# Mutating a nanobody against a DUF4325 domain-containing protein

The surface covered by this nanobody is a mostly helical patch on a DUF4325 domain-containing protein from Neisseriales. It mixes charged and nonpolar side chains and extends to the C-terminal end of the sequence shown. Nothing here is measured: all structures and binding effects are computational predictions.

Target sequence: MVTISVASKVKEAYTYENGRTVFNAINNEFEKGNDVELSFDGFTVIPSSFANGCFVVLLEKYGFDRIKQNLKIIHSTKQINQMIKSRLEFENVRINQM

Starting nanobody: QVQLVETGGGLVQAGGSLRLSCAASGNIESIGYMGWFRQAPGKQRELVAAIIASGTTKYADSVKGRFTISRDNTKGSVYLQMNSLKPEDTAVYYCAAKDFGGDPYDYPYWGRGTQVTVSS

Predicted structure:
């Protein structure tokens, strides 16, 4: 289990590109066979653009079951948790219905 | 930039089988979705099958149970195994790809196509 701090990777958790930077860090650990704890310490909200660049890309690459098993979100807020959940659930339905 | 090249088209009798291959080159690690489309003369291009990097697939109703899409993410290749071919499967078949993210219905990368002709 490797801990990744969002704050250590980006100054802001706002843009799609900010999301892709965090995605790359998670992906590097997944390719090594490591589970990831992702810390949102220092952030209280994220927009859908960040979630799309990070979590929706993870969904497209690995699928929902791998994310649920291998990624934990820590030091988070209700808004951040609900944004991640809603974006993943919506996109998972859309991917399975393509 | 991604380039796609289809191979494996040809003439086959009804009931026969054909395997199409598509090789991607360029920035293949960015490709999230790959698929096969077809266009018969005088008709609109239609999706035949799609596959995403995670392995989830979708098929047009007209080919379910007869066609199988598969993908090699490392090589950036996608394949279409077409069994029990019918004359109505006659079309130009195009390989298409899109990057991770973005509009799920917008495929910016296209091959030149390969002709499949099914004789009765």
């Amino acid at each position: 289990m490797v801990t990744i701090s969002v704050a250590s990777k980006v100054k802001e958790a706002y843009t799609y590109e900010n999301g892709r930077t965090v995605f790359n860090a998670i992906n590097n650990e997944f390719e090594k066979g490591n589970d990831v704890e992702l810390s949102f310490d220092g952030f209280t909200v994220i927009p859908s653009s960040f979630a799309n660049g990070c979590f929706v890309v993870l969904l497209e690459k690995y699928g929902f079951d791998r994310i649920k098993q291998n990624l934990k979100i820590i030091h988070s807020t209700k808004q951040i948790n609900q944004m991640i959940k809603s974006r993943l659930e919506f996109e998972n339905v859309r991917i399975n219905q393509m | 930039q991604v380039q796609l090249v289809e191979t494996g088209g040809g003439l086959v009798q009804a009931g026969g089988s054909l395997r199409l291959s598509c090789a991607a080159s360029g920035n293949i690690e960015s490709i999230g979705y790959m698929g096969w489309f077809r266009q018969a003369p005088g008709k609109q291009r239609e999706l035949v099958a799609a596959i995403i990097a995670s392995g989830t697939t979708k098929y047009a109703d007209s080919v379910k149970g007869r066609f199988t899409i598969s993908r090699d993410n490392t090589k950036g290749s996608v394949y279409l195994q077409m069994n029990s071919l019918k004359p109505e499967d006659t079309a130009v078949y195009y390989c298409a790809a899109k990057d991770f993210g973005g509009d799920p219905y917008d495929y910016p990368y296209w091959g030149r196509g390969t002709q499949v002709t099914v004789s009765s």

Residues are numbered sequentially along each chain, not by an antibody scheme. All three binder loops, CDR1 to CDR3, contact the target. Each step mutates the template, meaning the best design so far, and is compared with it.

## Step 1: Y33->W

Following Y33->W in CDR1, the complex shows impaired predicted binding, and the template is kept. Binder Y33 hydrogen-bonds to target E60 and packs against E60 and M98, whereas tryptophan keeps only the M98 contact. Nearby, binder I52 trades M98 for E60. The larger ring probably cannot replace the tyrosine hydroxyl as a partner for the glutamate.

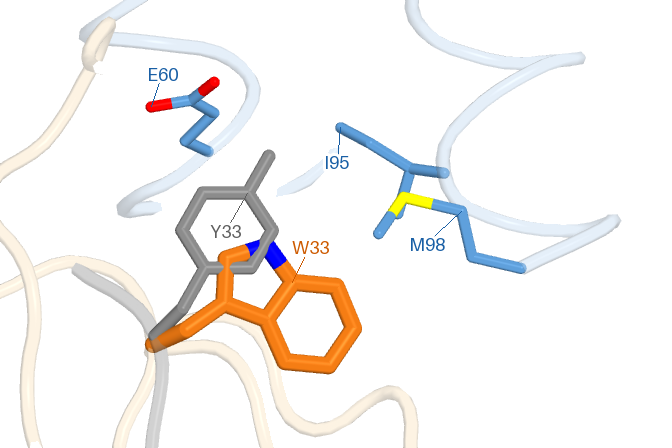
Y33->W near target E60, I95 and M98, with the old side chain in gray, the new one in orange and target residues in blue. The close-ups each come from a single predicted structure, whose polar contacts are dashed; some don't hold up in repeat predictions, and the text doesn't count them.

## Step 2: A53->G

Once A53->G is made in CDR2, binding is expected to fall sharply, so alanine stays. Both residues only graze target E60 and K61, and the contacts do not explain the loss. Glycine may make the loop too flexible.

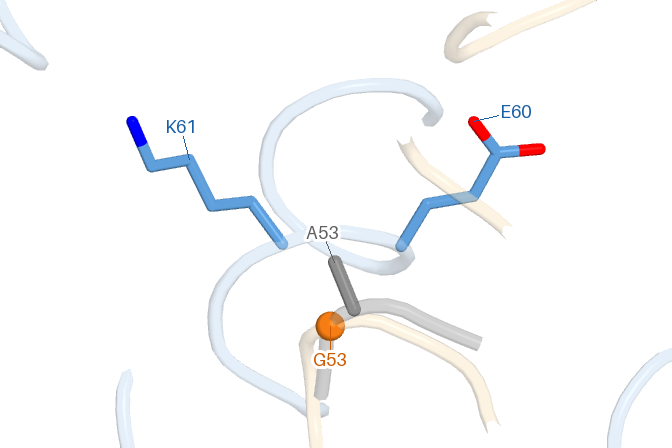
A53->G beside target E60 and K61.

## Step 3: I52->D and A53->F

Introducing I52->D and A53->F into CDR2 greatly decreases predicted affinity, and neither is kept. Binder I52 rests against target I95 and M98, and A53 lies at the edge of E60 and K61. The variant cannot be placed reliably on the target, so its contacts are unknown. A charge in a nonpolar site or a bulky ring in a small space could each be responsible.

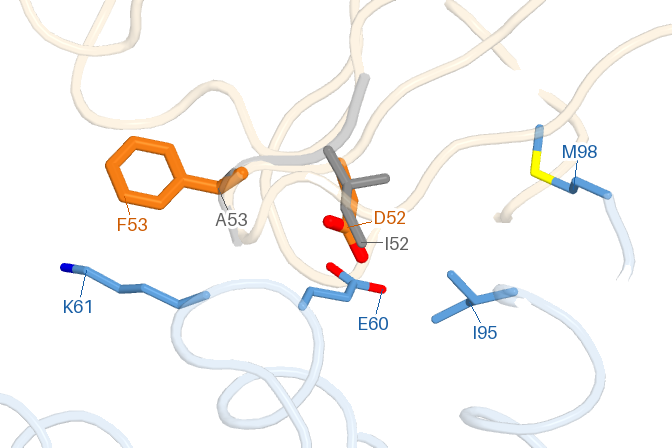
I52->D and A53->F with target E60, K61, I95 and M98.

## Step 4: S54->N and G102->P

Swapped into the template, S54->N in CDR2 and G102->P in CDR3 boost predicted binding, and both are carried forward. Binder S54 makes a backbone-to-backbone hydrogen bond with target E60 and packs against Y62. Asparagine keeps both, adds hydrogen bonds to the backbone of L59 and E60, and also packs against E60 and G63. Its amide seems well suited to the exposed backbone where this target helix ends.

Binder G102 has no lasting contact, whereas proline lies against target N52 and V56 and may stiffen the loop. Binder P104 loses its contact with target R94. This step alone cannot divide the credit between the mutations.

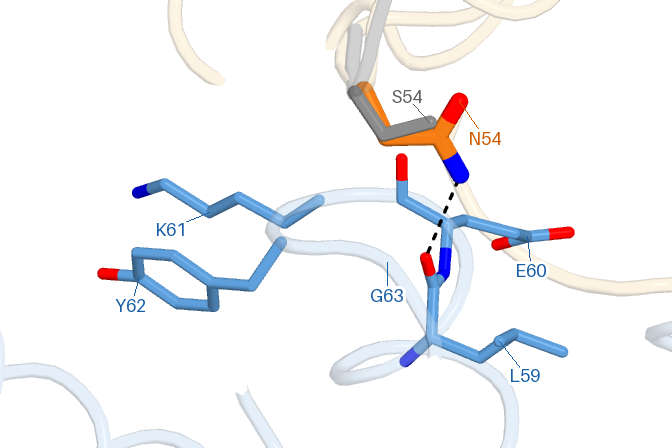
S54->N with target L59, E60, K61, Y62 and G63.

## Step 5: I52->K and N54->Y

Following I52->K and N54->Y, the complex shows severely impaired predicted binding, and the template stands. In the template, binder I52 touches target E60 and I95, and N54 bonds to the backbone of L59 and E60. No trustworthy binding orientation emerges for the variant. Lysine puts a charge next to nonpolar I95, and tyrosine replaces a compact amide with a large ring, so either could be at fault.

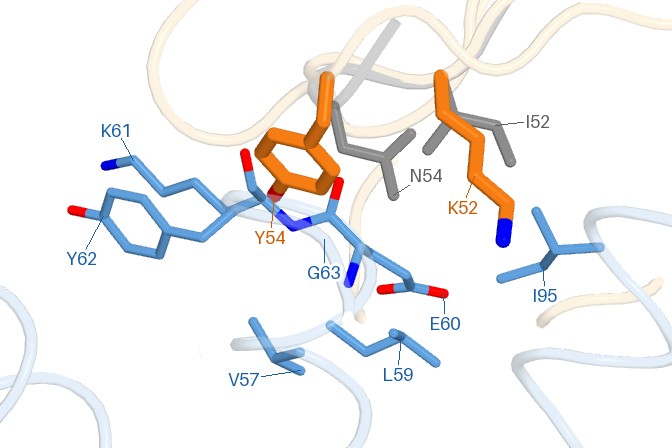
I52->K and N54->Y, laid onto the earlier design's pose, with target V57, L59, E60, K61, Y62, G63 and I95.

## Step 6: I52->V and Y105->P

With I52->V in CDR2 and Y105->P in CDR3, binding is expected to increase, and this variant becomes the template. Binder I52 packs against target E60 and I95, while valine packs against E60 and M98, keeping the site nonpolar with a smaller side chain. At binder position 105, tyrosine and proline both merely brush target R94. The gain could come from the fit of valine, from a more constrained CDR3, or from both.

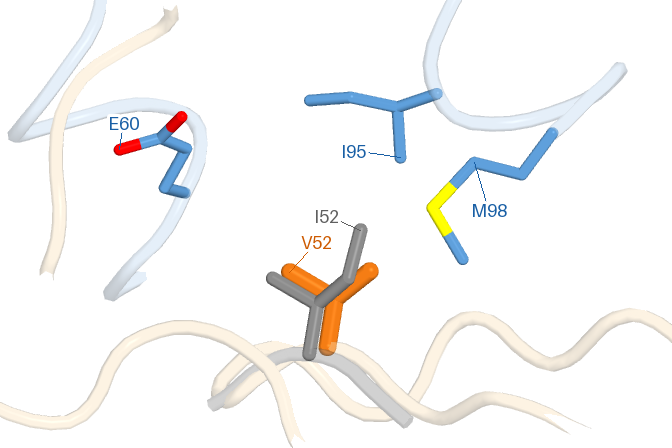
I52->V with target E60, I95 and M98.

## Step 7: G101->R

Introducing G101->R into CDR3 greatly decreases predicted affinity, so glycine is retained. The hydrogen bond from the backbone of binder residue 101 to target E60 survives, but neighboring binder P102 loses its contact with target V56. A side chain here may crowd the interface or disfavor a backbone shape that glycine adopts easily.

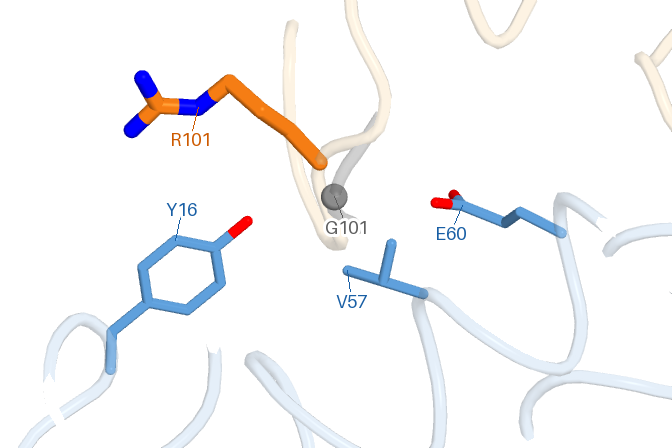
G101->R with target Y16, V57 and E60.

## Step 8: G101->K and P102->Q

Swapped into the template, G101->K and P102->Q strongly impair predicted binding and are discarded. Lysine keeps glycine's backbone bond to target E60 and adds one to Y16. It also packs against N52 and V56 and forms a salt bridge with E91, but comes close to the like charges of R87 and R94.

Binder P102, which in this template packs against target N52 and V56 and bonds through its backbone to R94, gives way to a glutamine that only grazes Y16. The lysine's new contacts apparently fail to offset some combination of repulsion, lost glycine and lost proline.

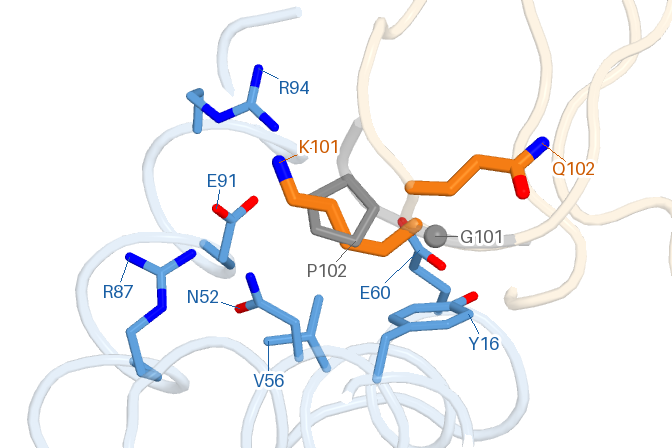
G101->K and P102->Q with target Y16, N52, V56, E60, R87, E91 and R94.

## Step 9: D103->N

Following D103->N in CDR3, the complex shows essentially unchanged predicted binding, and the template is kept. Aspartate and asparagine both make only marginal contact with target N52, which suggests that the negative charge contributes little.

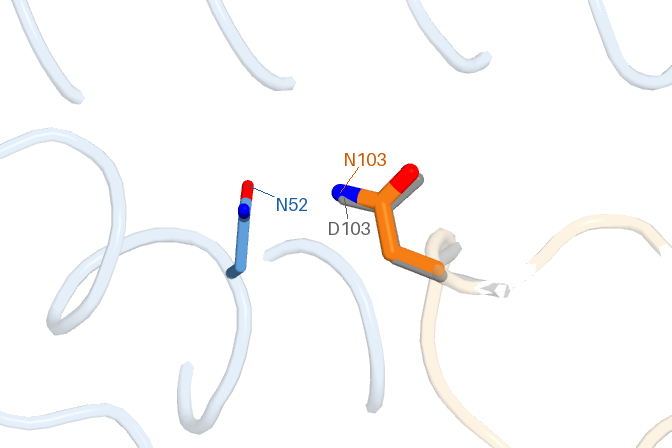
D103->N beside target N52.

## Step 10: G101->S and P105->W

Once G101->S and P105->W are made, binding is expected to drop steeply, and neither is adopted. Serine preserves the backbone bond to target E60, but binder P102 again loses target V56. Tryptophan gives up proline's slight contact with target R94 and finds no stable partner. The shared loss of V56 with step 7 hints that even a small side chain at 101 disturbs the loop, although tryptophan may also contribute.

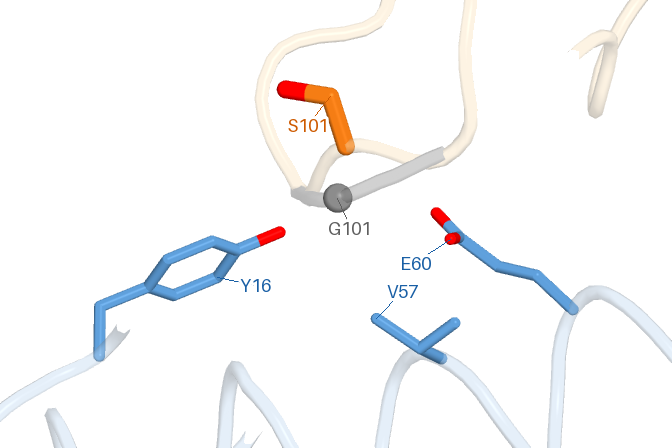
G101->S with target Y16, V57 and E60.

## Step 11: D99->E

Introducing D99->E into CDR3 leaves predicted affinity about the same, so aspartate remains. Neither residue makes a persistent contact with the target, and lengthening the side chain while keeping its charge appears to matter little.

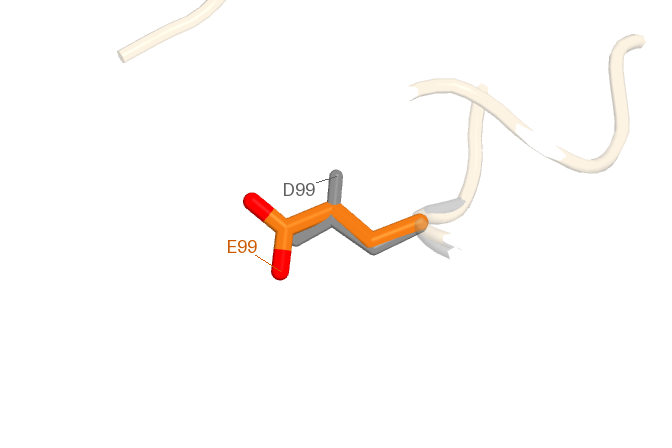
D99->E, with no target residue close enough to be drawn.

## Step 12: P102->G

Swapped into the template, P102->G impairs predicted binding, so proline stays. This reversion removes the packing against target N52 and V56 and the backbone bond to R94, leaving only a faint touch on R94. It isolates one mutation of step 4 and shows that proline helps in the present template, probably through both packing and rigidity.

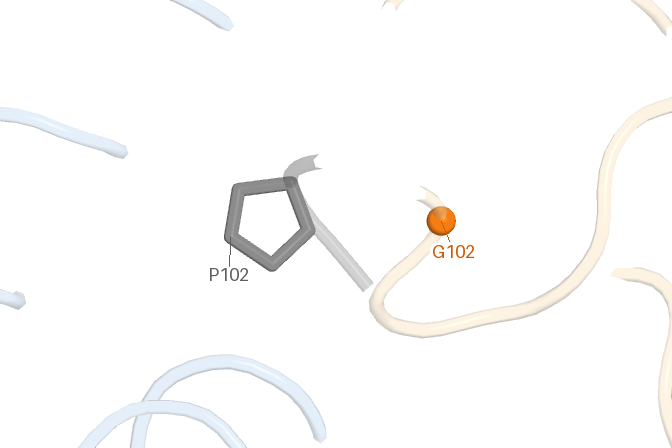
P102->G, with the old binder laid onto the new pose and no target residue close enough to be drawn.

## Step 13: Y33->L

Following Y33->L, the complex shows much weaker predicted binding, and tyrosine is kept. Like tryptophan in step 1, leucine still reaches target M98 but loses both the hydrogen bond and the packing with E60. Together, the two variants suggest that nonpolar contact with M98 is not enough and that this position must also engage E60.

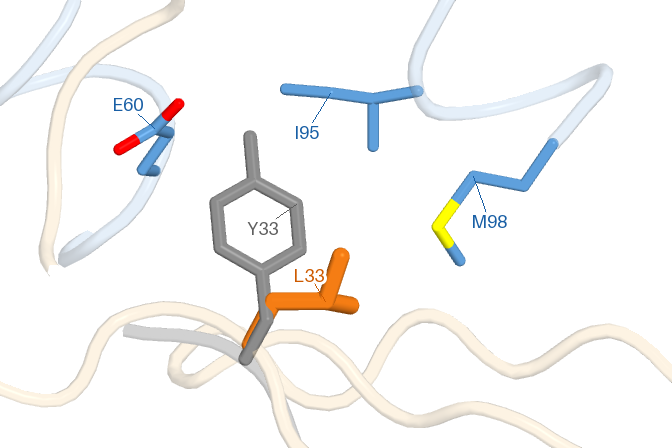
Y33->L with target E60, I95 and M98.

## Step 14: T56->L and P102->K

With T56->L in CDR2 and P102->K in CDR3, binding is expected to decrease greatly, and the template stands. Leucine packs against target I95 and N96, just as threonine does. Lysine exchanges proline's contacts with target N52, V56 and R94 for packing against Y16. Elsewhere, binder P104 gains contact with target R94, and binder N54 loses target G63. Given step 12, the missing proline is a likely contributor, but the effect of leucine is not separated.

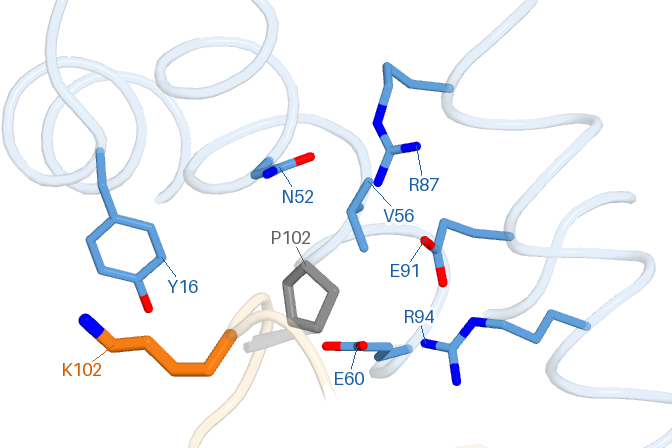
P102->K with target Y16, N52, V56, E60, R87, E91 and R94.

## Step 15: D103->G

Introducing D103->G leaves predicted affinity roughly unchanged, and the template is kept. The slight contact with target N52 disappears at no evident cost. As in step 9, the side chain at binder position 103 seems dispensable.

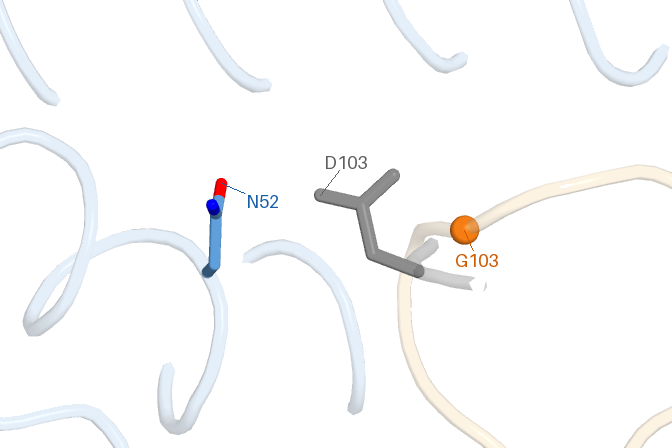
D103->G beside target N52.

## Step 16: F100->H

Swapped into the template, F100->H in CDR3 impairs predicted binding, so phenylalanine remains. Both rings pack against target V57, E60 and K61, and histidine even adds a hydrogen bond to E60. The larger, less polar ring probably covers V57 and the aliphatic parts of E60 and K61 better, and the extra bond may not repay the cost of shielding histidine from water.

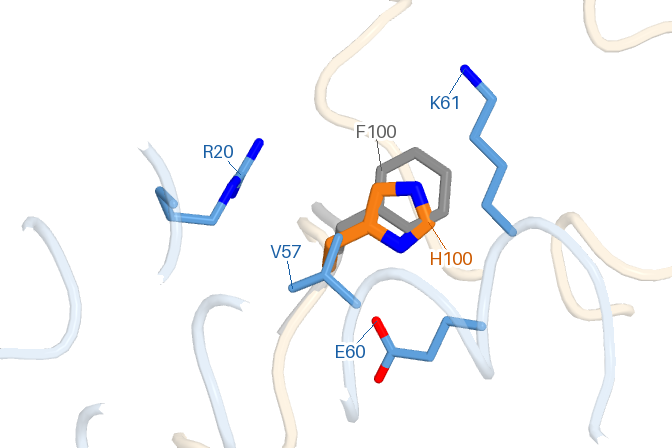
F100->H with target R20, V57, E60 and K61.

## Step 17: P104->T

Following P104->T in CDR3, the complex shows improved predicted binding, and the mutation is kept. Binder P104 has no steady contact in this template, and threonine only just reaches target Y16. That hardly explains the gain, which may instead reflect a relaxed loop backbone.

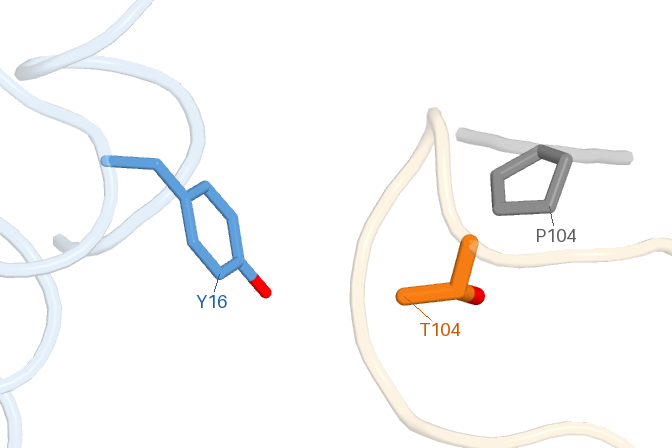
P104->T beside target Y16.

## The resulting design

The best design overall is that of step 17, carrying I52->V, S54->N, G102->P, P104->T and Y105->P. It is predicted to bind far better than the starting nanobody, and its interface is modelled with confidence.

Final nanobody: QVQLVETGGGLVQAGGSLRLSCAASGNIESIGYMGWFRQAPGKQRELVAAIVANGTTKYADSVKGRFTISRDNTKGSVYLQMNSLKPEDTAVYYCAAKDFGPDTPDYPYWGRGTQVTVSS

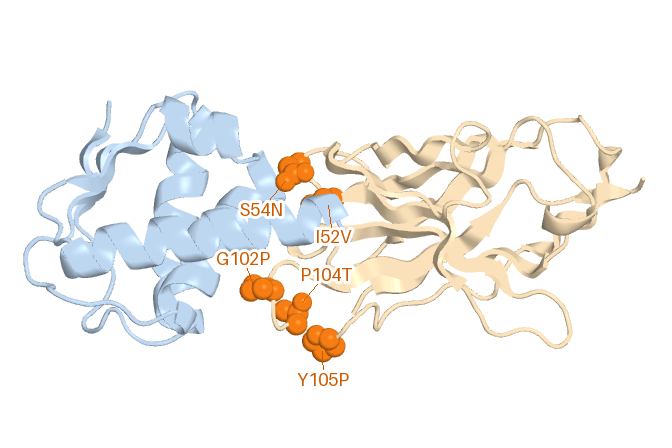
The whole final complex, with the target in pale blue, the binder in pale orange and side chains that differ from the start as orange spheres.

## What this target wants from a binder

The predictions favor a binder organized around target E60, which all three loops contact. They favor tyrosine at binder position 33 to bond with E60 and pack against M98, and phenylalanine at 100 over target V57, E60 and K61. Glycine is preferred at 101, where the backbone bonds to E60, followed by proline at 102 against target N52 and V56.

In CDR2, the favored design has a small nonpolar residue at 52, alanine at 53 and asparagine at 54, which bonds to the target backbone at L59 and E60. Support for V52 and N54, as for P105, comes only from paired mutations. Binder T56 contacts target I95 and N96, and binder K58 bonds to the backbone of target Q97 and M98, though neither is tested alone. At the periphery, positions 99 and 103 tolerate the changes tried, and threonine is favored over proline at 104.

The predictions argue against replacing Y33 or P102, adding a side chain at 101, putting glycine at 53 or making the ring at 100 more polar. Charges at 52 and bulky rings at 53 or 54 are also suspect, though seen only in pairs. An added hydrogen bond or salt bridge does not by itself ensure better predicted binding to this surface.